# Substitutions in a minibinder against ribosomal protein uL18

The target was bacterial large ribosomal subunit protein uL18.

Target sequence: MGKSLKLQNRAQRKHRIRATVKGTSDRPRLSVHVSNTNVSAQIIDDSKDHTLAAATSVGSKSAKGTLTEKAAWVGAEIAAAAKKAKVTTVVFDRGGKQYHGRIKALAEAAREKGLEF

Starting binder: SYYPFEVHYEDEDGEEKVLRLRVDKDGRVELEGEGDEEILEVLLEMIEEYLPPEEVDRVFEGMLEETRNFPELYRVVERRLREFRRRQ

Folding the sequences together gives this model.
Amino acid sequence: MGKSLKLQNRAQRKHRIRATVKGTSDRPRLSVHVSNTNVSAQIIDDSKDHTLAAATSVGSKSAKGTLTEKAAWVGAEIAAAAKKAKVTTVVFDRGGKQYHGRIKALAEAAREKGLEF
Amino acid sequence: SYYPFEVHYEDEDGEEKVLRLRVDKDGRVELEGEGDEEILEVLLEMIEEYLPPEEVDRVFEGMLEETRNFPELYRVVERRLREFRRRQ
């Protein structure tokens, strides 16, 4: 049973436009959160509402330095956790409200450790 | 089927609407829901930002097929694909 596309009237006003990314069991969602002092990431199977892997700089002795350095550390850690969970390919959900450079650092580190996206 | 890319909005009557795109491993796409040129532009921007370039090209091609019966939407996809290819 398929669903169909409907064209909305172009002249109509629209509010609260939001873009979202969802993962699947085959390609779960890599979700990243950046606060003022920490970086966290999760790999989520949205079909089951389950977190398959997680990594955070919060409370970590190993995650030191700038937010960019913490982001790179979290990227490496989430990729390692993904490997243990047998996840190789994700859809990347940037979710971030602040710095693209920090997101890039996380992404590059994760890719270096074999996570594909 | 899952739709990994969604654009949600409220229309002027306060009704919640969504435009959804599903992309499978073979690059096949399914576009469903409700939207206009503005909402479609948001979806295309998201796709370009979050997918590798070779996947983006293939998805945009699939979206031309999905919008073939909606000339205003088709034109948006065609223009965006053309612009994307120039940047490659």
């Amino acid at each position: 049973m398929g669903k169909s596309l409907k064209l909305q009237n172009r002249a109509q006003r629209k509010h609260r436009i939001r873009a979202t990314v969802k993962g699947t069991s085959d390609r779960p969602r890599l979700s990243v959160h950046v606060s003022n002092t920490n970086v966290s990431a999760q790999i989520i199977d949205d079909s089951k509402d389950h977190t398959l892997a997680a990594a955070t700089s919060v409370g970590s002795k190993s995650a030191k330095g700038t937010l960019t350095e913490k982001a790179a550390w979290v990227g490496a850690e989430i990729a390692a956790a993904a490997k243990k969970a047998k996840v190789t390919t994700v859809v990347f959900d940037r979710g971030g409200k602040q710095y693209h450079g920090r997101i890039k650092a996380l992404a590059e580190a994760a890719r270096e450790k074999g996570l594909e996206f | 089927s899952y739709y990994p890319f969604e654009v949600h909005y409220e229309d002027e009557d306060g009704e919640e609407k969504v435009l959804r795109l599903r992309v499978d491993k073979d690059g096949r796409v399914e576009l469903e829901g409700e939207g206009d040129e503005e909402i479609l532009e948001v979806l295309l921007e998201m796709i370009e930002e979050y997918l590798p370039p070779e996947e983006v090209d293939r998805v945009f091609e699939g979206m031309l097929e999905e919008t073939r019966n909606f000339p205003e939407l088709y034109r948006v996809v065609e223009r965006r694909l053309r612009e994307f290819r120039r940047r490659q």

All structures and outcomes here were computed predictions, with no experimental confirmation.

## 1. P4Y

The binder was altered by P4Y in its first strand, where proline made a backbone hydrogen bond with target K22. Its predicted grip on the target tightened, and this mutant became the running best.

Tyrosine kept the bond and also rested against K22, while binder Y2 gained contacts with target T24, D26 and R27. The extra surface probably helped, as may the removal of proline, which fits strands poorly.

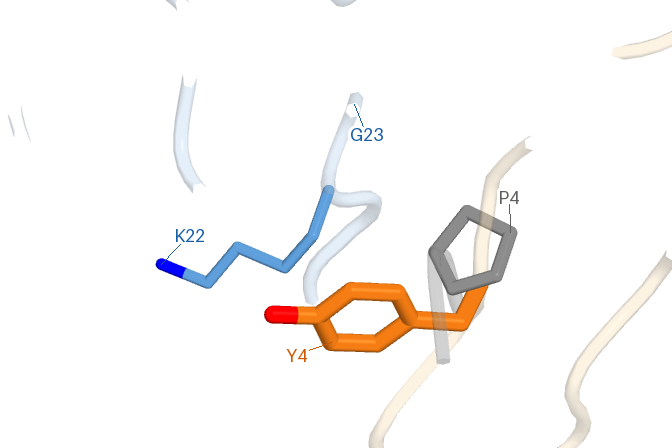
P4Y beside target K22 and G23, with the old side chain gray, the new one orange and target residues blue. In every panel, a dashed line is a polar contact in that particular model; the discussion ignores those that don't recur across predictions.

## 2. Y3L+Y50I

Binder Y3, in the first strand, touched target R27. Binder Y50, in the first helix, lay against target V21, D93 and R94 and hydrogen-bonded to the backbone of G95 and G96. With Y3L+Y50I, the binder was expected to bind more avidly than the running best, and both substitutions were carried forward.

Leucine kept target R27 and added V91, whereas isoleucine retained only V21. Aliphatic side chains may suit these valines better, though neither substitution could be credited separately.

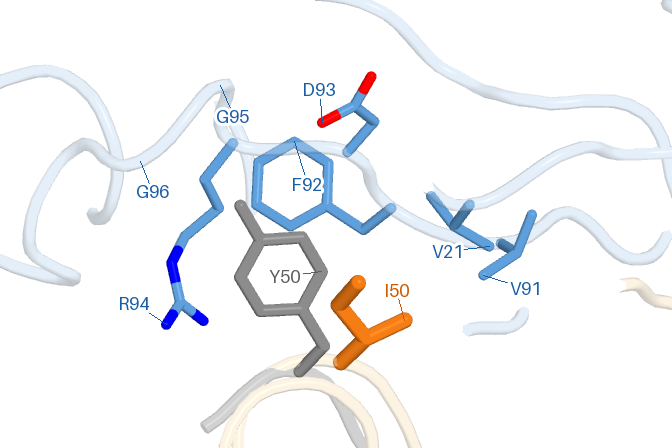
Y50I with target V21 and the stretch from V91 to G96.

## 3. H8Y

H8Y replaced a first-strand histidine whose backbone paired with target R18. It had a neutral influence on predicted binding and was not kept.

Tyrosine preserved the pairing and leaned on R18, and binder E6 gained a hydrogen bond to target T20. The backbone pairing, which either residue could supply, was probably what mattered.

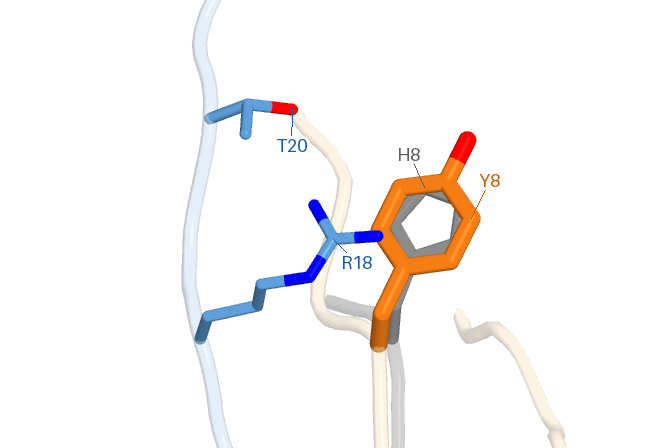
H8Y beside target R18 and T20.

## 4. E55A

Binder E55, in the second helix, formed a salt bridge with target R27. Under E55A, the modelled interaction was strongly disfavoured, and the running best stood.

Alanine had no lasting contact with the target. A new salt bridge between binder E49 and target R94 did not compensate, suggesting that a negative charge beside R27 was especially valuable.

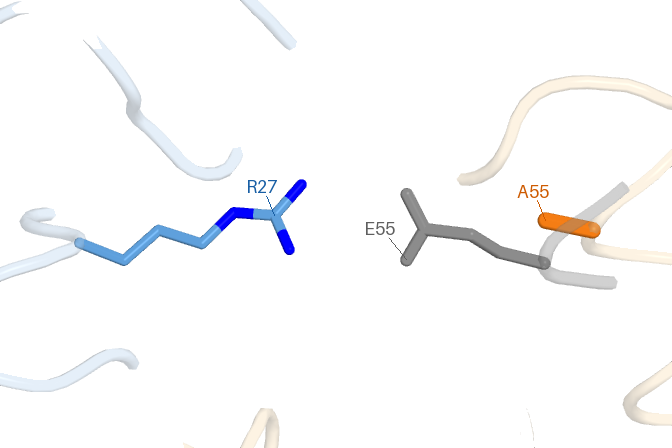
E55A beside target R27.

## 5. L3D

The binder was altered by L3D, replacing the leucine that lay against target R27 and V91. Its predicted grip loosened greatly, and the substitution was dropped.

The mutant could not be placed reliably on the target, so its contacts were unknown. Aspartate might look attractive beside an arginine, but it is a poor strand former and probably could not replace leucine's nonpolar contact with V91.

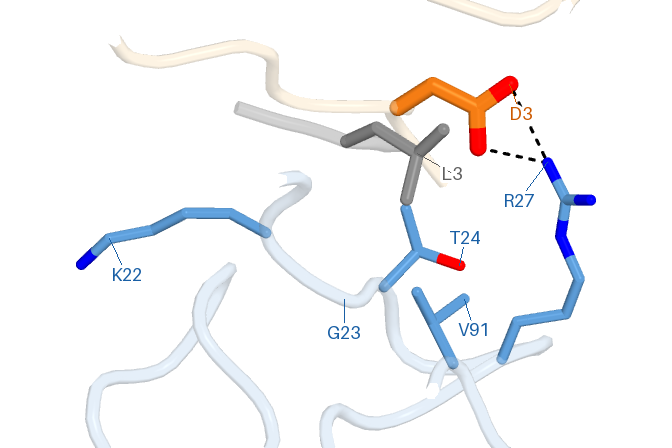
L3D with target K22, G23, T24, R27 and V91.

## 6. F70N

Binder F70, in a loop, touched target L5 and L7. With F70N, the binder was expected to bind about as avidly as the running best, which stayed unchanged.

Asparagine reached only target L7. Elsewhere, binder G33 lost its backbone bond to target S4, while binder E49 gained a salt bridge to target R94. Either the changes balanced or the aromatic ring contributed little.

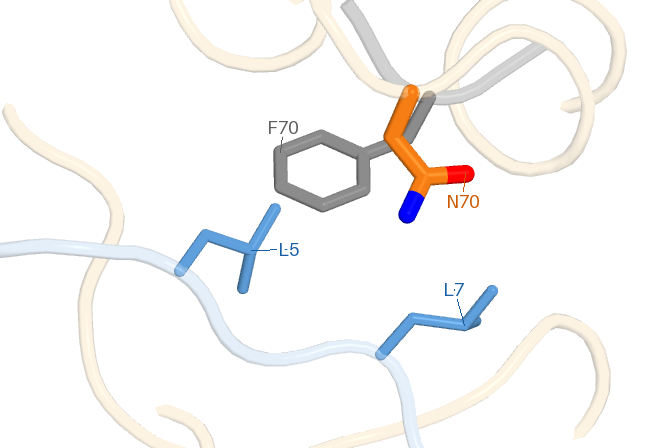
F70N beside target L5 and L7.

## 7. M46K

M46K replaced a first-helix methionine resting on target A19 and T20. It favoured predicted binding, and the mutant became the running best.

Lysine kept those contacts. Binder V7 now met target A19, binder E34 met target Q8, and binder E49 hydrogen-bonded to the backbone of target G96. Lysine's long hydrocarbon stem could plausibly stand in for methionine, with the gain coming from small adjustments across the interface.

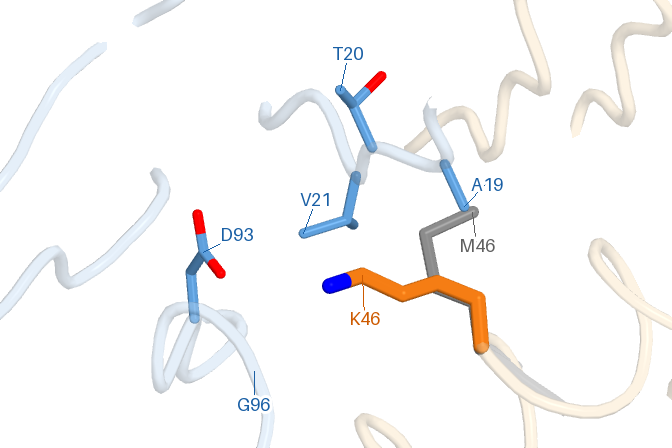
M46K with target A19, T20, V21, D93 and G96.

## 8. Y4E+K46A

Binder Y4 paired with the backbone of target K22 and touched K22 and T24, while binder K46 lay against target A19 and T20. Under Y4E+K46A, the modelled interaction was disfavoured, and neither substitution was kept.

Glutamate retained only the backbone bond, and alanine merely grazed target A19. The salt bridge from binder K25 to target D26 also disappeared. Lost side-chain packing at either position could explain the decline.

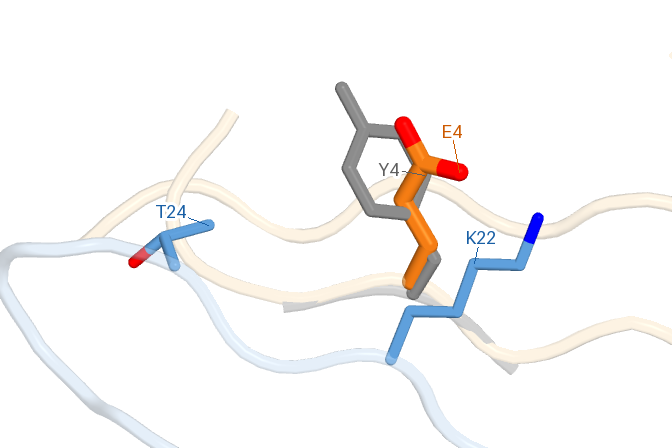
Y4E beside target K22 and T24.

## 9. E10D

The binder was altered by E10D in the first strand, where glutamate touched target H15, paired with its backbone and formed a salt bridge with target R16. Its predicted grip stayed about the same, so glutamate remained.

Aspartate reproduced all of these contacts, suggesting that the site tolerated a shorter acid.

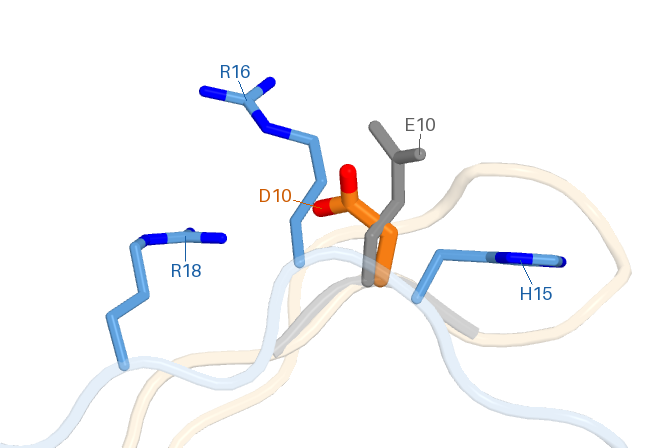
E10D with target H15, R16 and R18.

## 10. H8Y

H8Y came up again, now in a binder carrying M46K, with histidine still paired to the backbone of target R18. The mutant was expected to bind about as avidly as the running best and was set aside.

Tyrosine again kept the pairing and added contact with R18, a reminder that an extra contact need not improve a design.

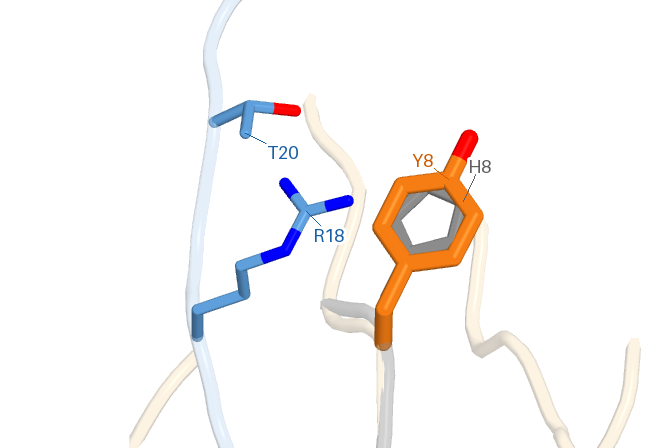
H8Y with target R18 and T20.

## 11. I39G+I50Y

I39G+I50Y changed the first helix, where binder I39 touched target K14 and I17 and binder I50 touched target V21. The pair strongly disfavoured predicted binding and was discarded.

No dependable arrangement of the complex emerged. Earlier designs had docked with tyrosine at position 50, so suspicion fell on glycine, which removes a hydrophobic side chain and tends to destabilize helices. I39G was never tested alone, however.

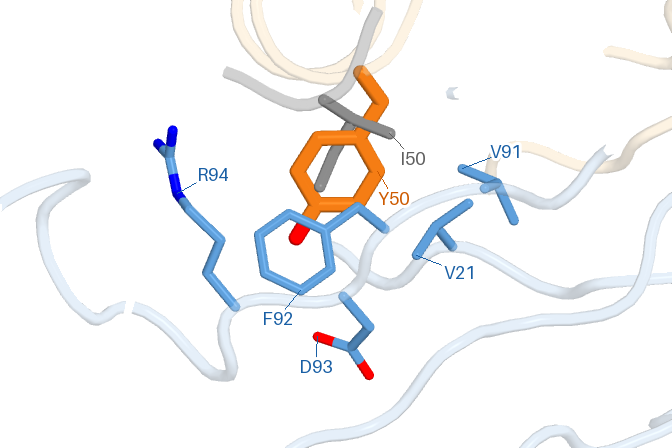
I50Y with target V21 and the stretch from V91 to R94.

## 12. E30Q+G33Y

Binder E30, in the third strand, only brushed target M1 and K3, while binder G33, in the following loop, made backbone bonds with target S4 and K6. Under E30Q+G33Y, the modelled interaction was essentially unaffected, and the running best stood.

Neither new residue held a steady contact, and binder E10 lost its backbone bond to target H15. The contacts did not explain why these losses cost so little.

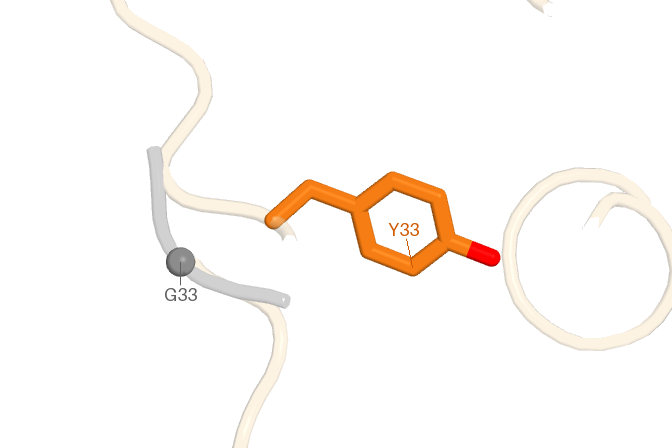
G33Y, with the old binder laid onto the new pose and no target residue near enough to draw.

## 13. H8E+G35L

The binder was altered by H8E+G35L. Its H8 had paired with the backbone of target R18, and its loop residue G35 with those of target K6 and Q8. The predicted grip loosened sharply, and the pair was dropped.

Glutamate kept the pairing and added a salt bridge to target R18, but leucine lost the backbone bonds and only skimmed target L5 through Q8. Binder Y2 and L3 also lost contacts. The loop may need glycine's small size or flexibility here, although H8E could have shared the blame.

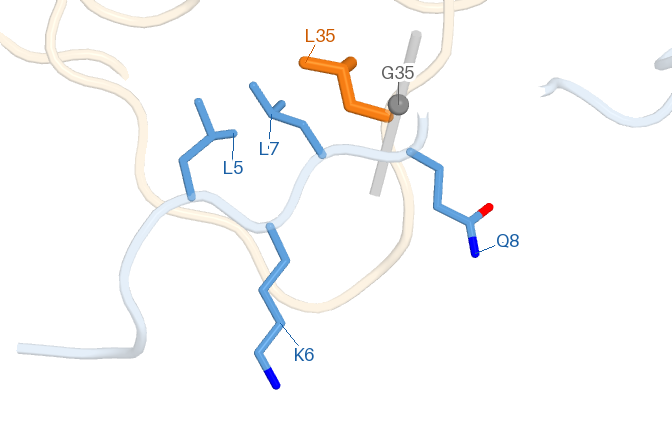
G35L with target L5, K6, L7 and Q8.

## 14. D13N

Binder D13, in a loop, made only glancing contact with target Q12. With D13N, the binder was expected to bind about as avidly as the running best, so aspartate stayed.

Asparagine had no persistent target contact, and binder E12 lost a hydrogen bond to the backbone of target R13. The charge at this peripheral position seemed to matter little.

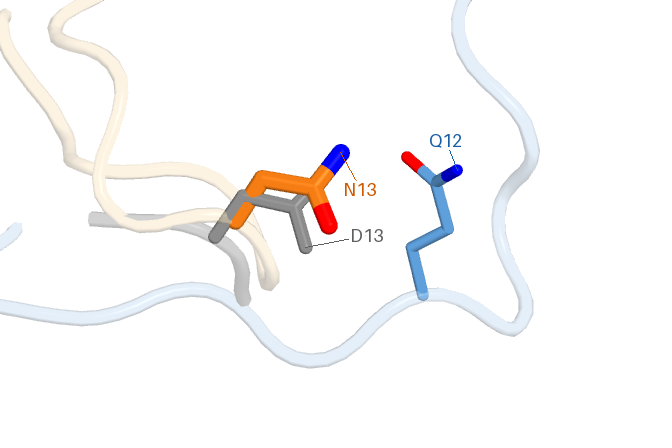
D13N beside target Q12.

## 15. K17V+K46A

K17V+K46A replaced a second-strand lysine that scarcely reached target Q8 and the helical lysine lying on target A19 and T20. Together they strongly disfavoured predicted binding and were not kept.

The mutant's placement was too uncertain to read contacts from. K46A had also featured in mutant 8, which hinted at a need for a long side chain there, but K17V might have disturbed the binder's own fold.

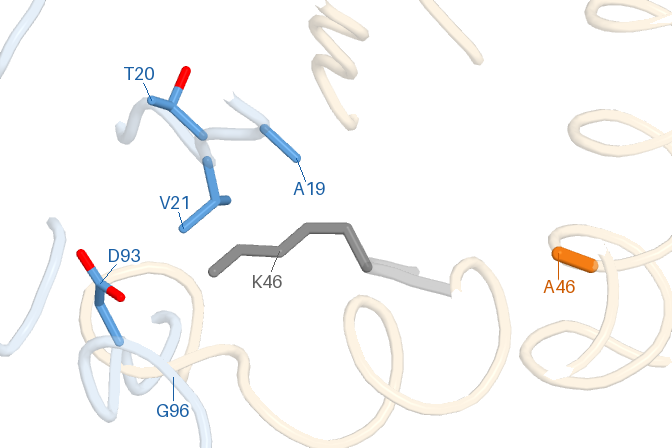
K46A, with the mutant laid onto the earlier design's pose, near target A19, T20, V21, D93 and G96.

## 16. L3Y+I50Y

Binder L3 touched target R27 and V91, and binder I50 touched target V21. Under L3Y+I50Y, which restored the starting tyrosines, the modelled interaction was disfavoured, and the running best stood.

Binder Y3 kept target R27 but lost V91. Binder Y50 added contacts with target D93, R94 and G96, while binder E49 lost its bond to G96. As in mutant 2, the aliphatic pair seemed the better fit despite tyrosine's wider reach.

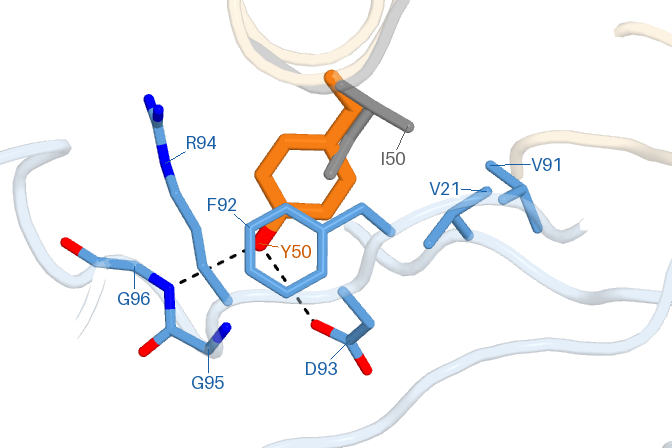
I50Y with target V21 and the stretch from V91 to G96.

## 17. Y2E+E6F

The binder was altered by Y2E+E6F in the first strand. Its Y2 had bonded through the backbone to target T24 and rested on D26 and R27, while its E6 had paired with target T20. The predicted grip loosened greatly, and both substitutions were discarded.

The backbone bonds survived and phenylalanine touched target K22, but binder E2 no longer reached target D26 or R27. Binder Y4 lost its packing against target K22 and T24, and binder K25 its salt bridge to target D26. Removing the tyrosine ring may have unseated this end of the strand, or phenylalanine may have competed with Y4.

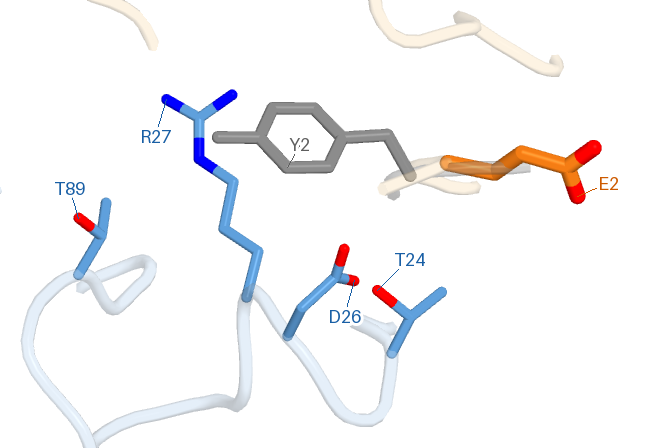
Y2E with target T24, D26, R27 and T89.

## 18. V42E

Binder V42, in the first helix, sat against target I17. With V42E, the binder was expected to bind about as avidly as the running best, and valine was retained.

Glutamate still touched I17, though the salt bridge between binder K25 and target D26 was lost. The site was perhaps open enough for glutamate's stem to make contact while its charge stayed in solvent.

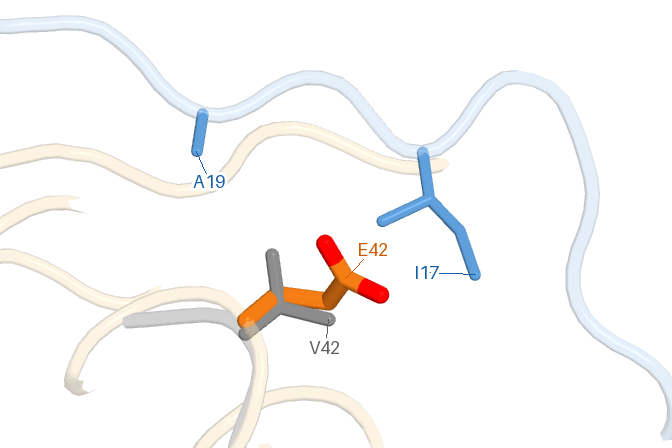
V42E beside target I17 and A19.

## 19. K46G

K46G removed the first-helix side chain that lay across target A19 and T20. It strongly disfavoured predicted binding and was rejected.

Glycine made no stable target contact, and binder L3, V7 and E34 lost touch with target R27, A19 and Q8, respectively. This single substitution showed that position 46 mattered, probably through both packing and helix stability.

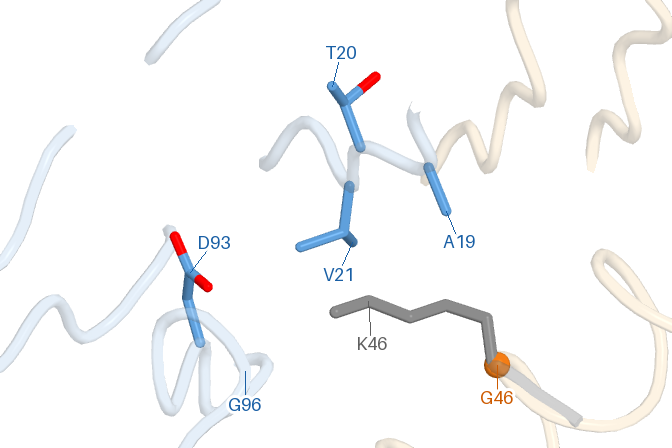
K46G with target A19, T20, V21, D93 and G96.

## The best design and what the predictions favoured

The overall best was mutant 7, carrying Y3L+P4Y+M46K+Y50I. It was predicted to bind far better than the starting design, with a confidently modelled interface.

Final binder: SYLYFEVHYEDEDGEEKVLRLRVDKDGRVELEGEGDEEILEVLLEKIEEILPPEEVDRVFEGMLEETRNFPELYRVVERRLREFRRRQ

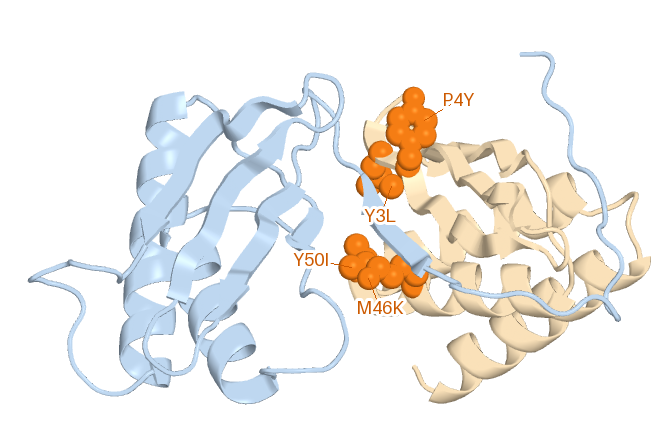
The final complex, with the target pale blue, the binder pale orange and side chains that differ from the start as orange spheres.

The predictions favoured a binder whose first strand paired with the target backbone from H15 to K22. On that strand, they favoured tyrosine at position 4 over proline, and leucine at position 3 against target R27 and V91. Tyrosine at position 2 also appeared useful, though it was changed only as part of a pair.

In the binder's helices, they favoured an acid at position 55 for target R27 and a long side chain at 46, with lysine the best tried, over target A19 and T20. Paired substitutions gave less direct support to binder I39 against target K14 and I17, binder I50 against target V21, and binder G35 for backbone bonding to target K6 and Q8.

The changes to avoid were aspartate at binder position 3, alanine at 55 and glycine at 46, and probably also alanine at 46, glycine at 39 and bulk at 35. H8Y, E10D, D13N, E30Q+G33Y, V42E and F70N were tolerated but brought no predicted gain.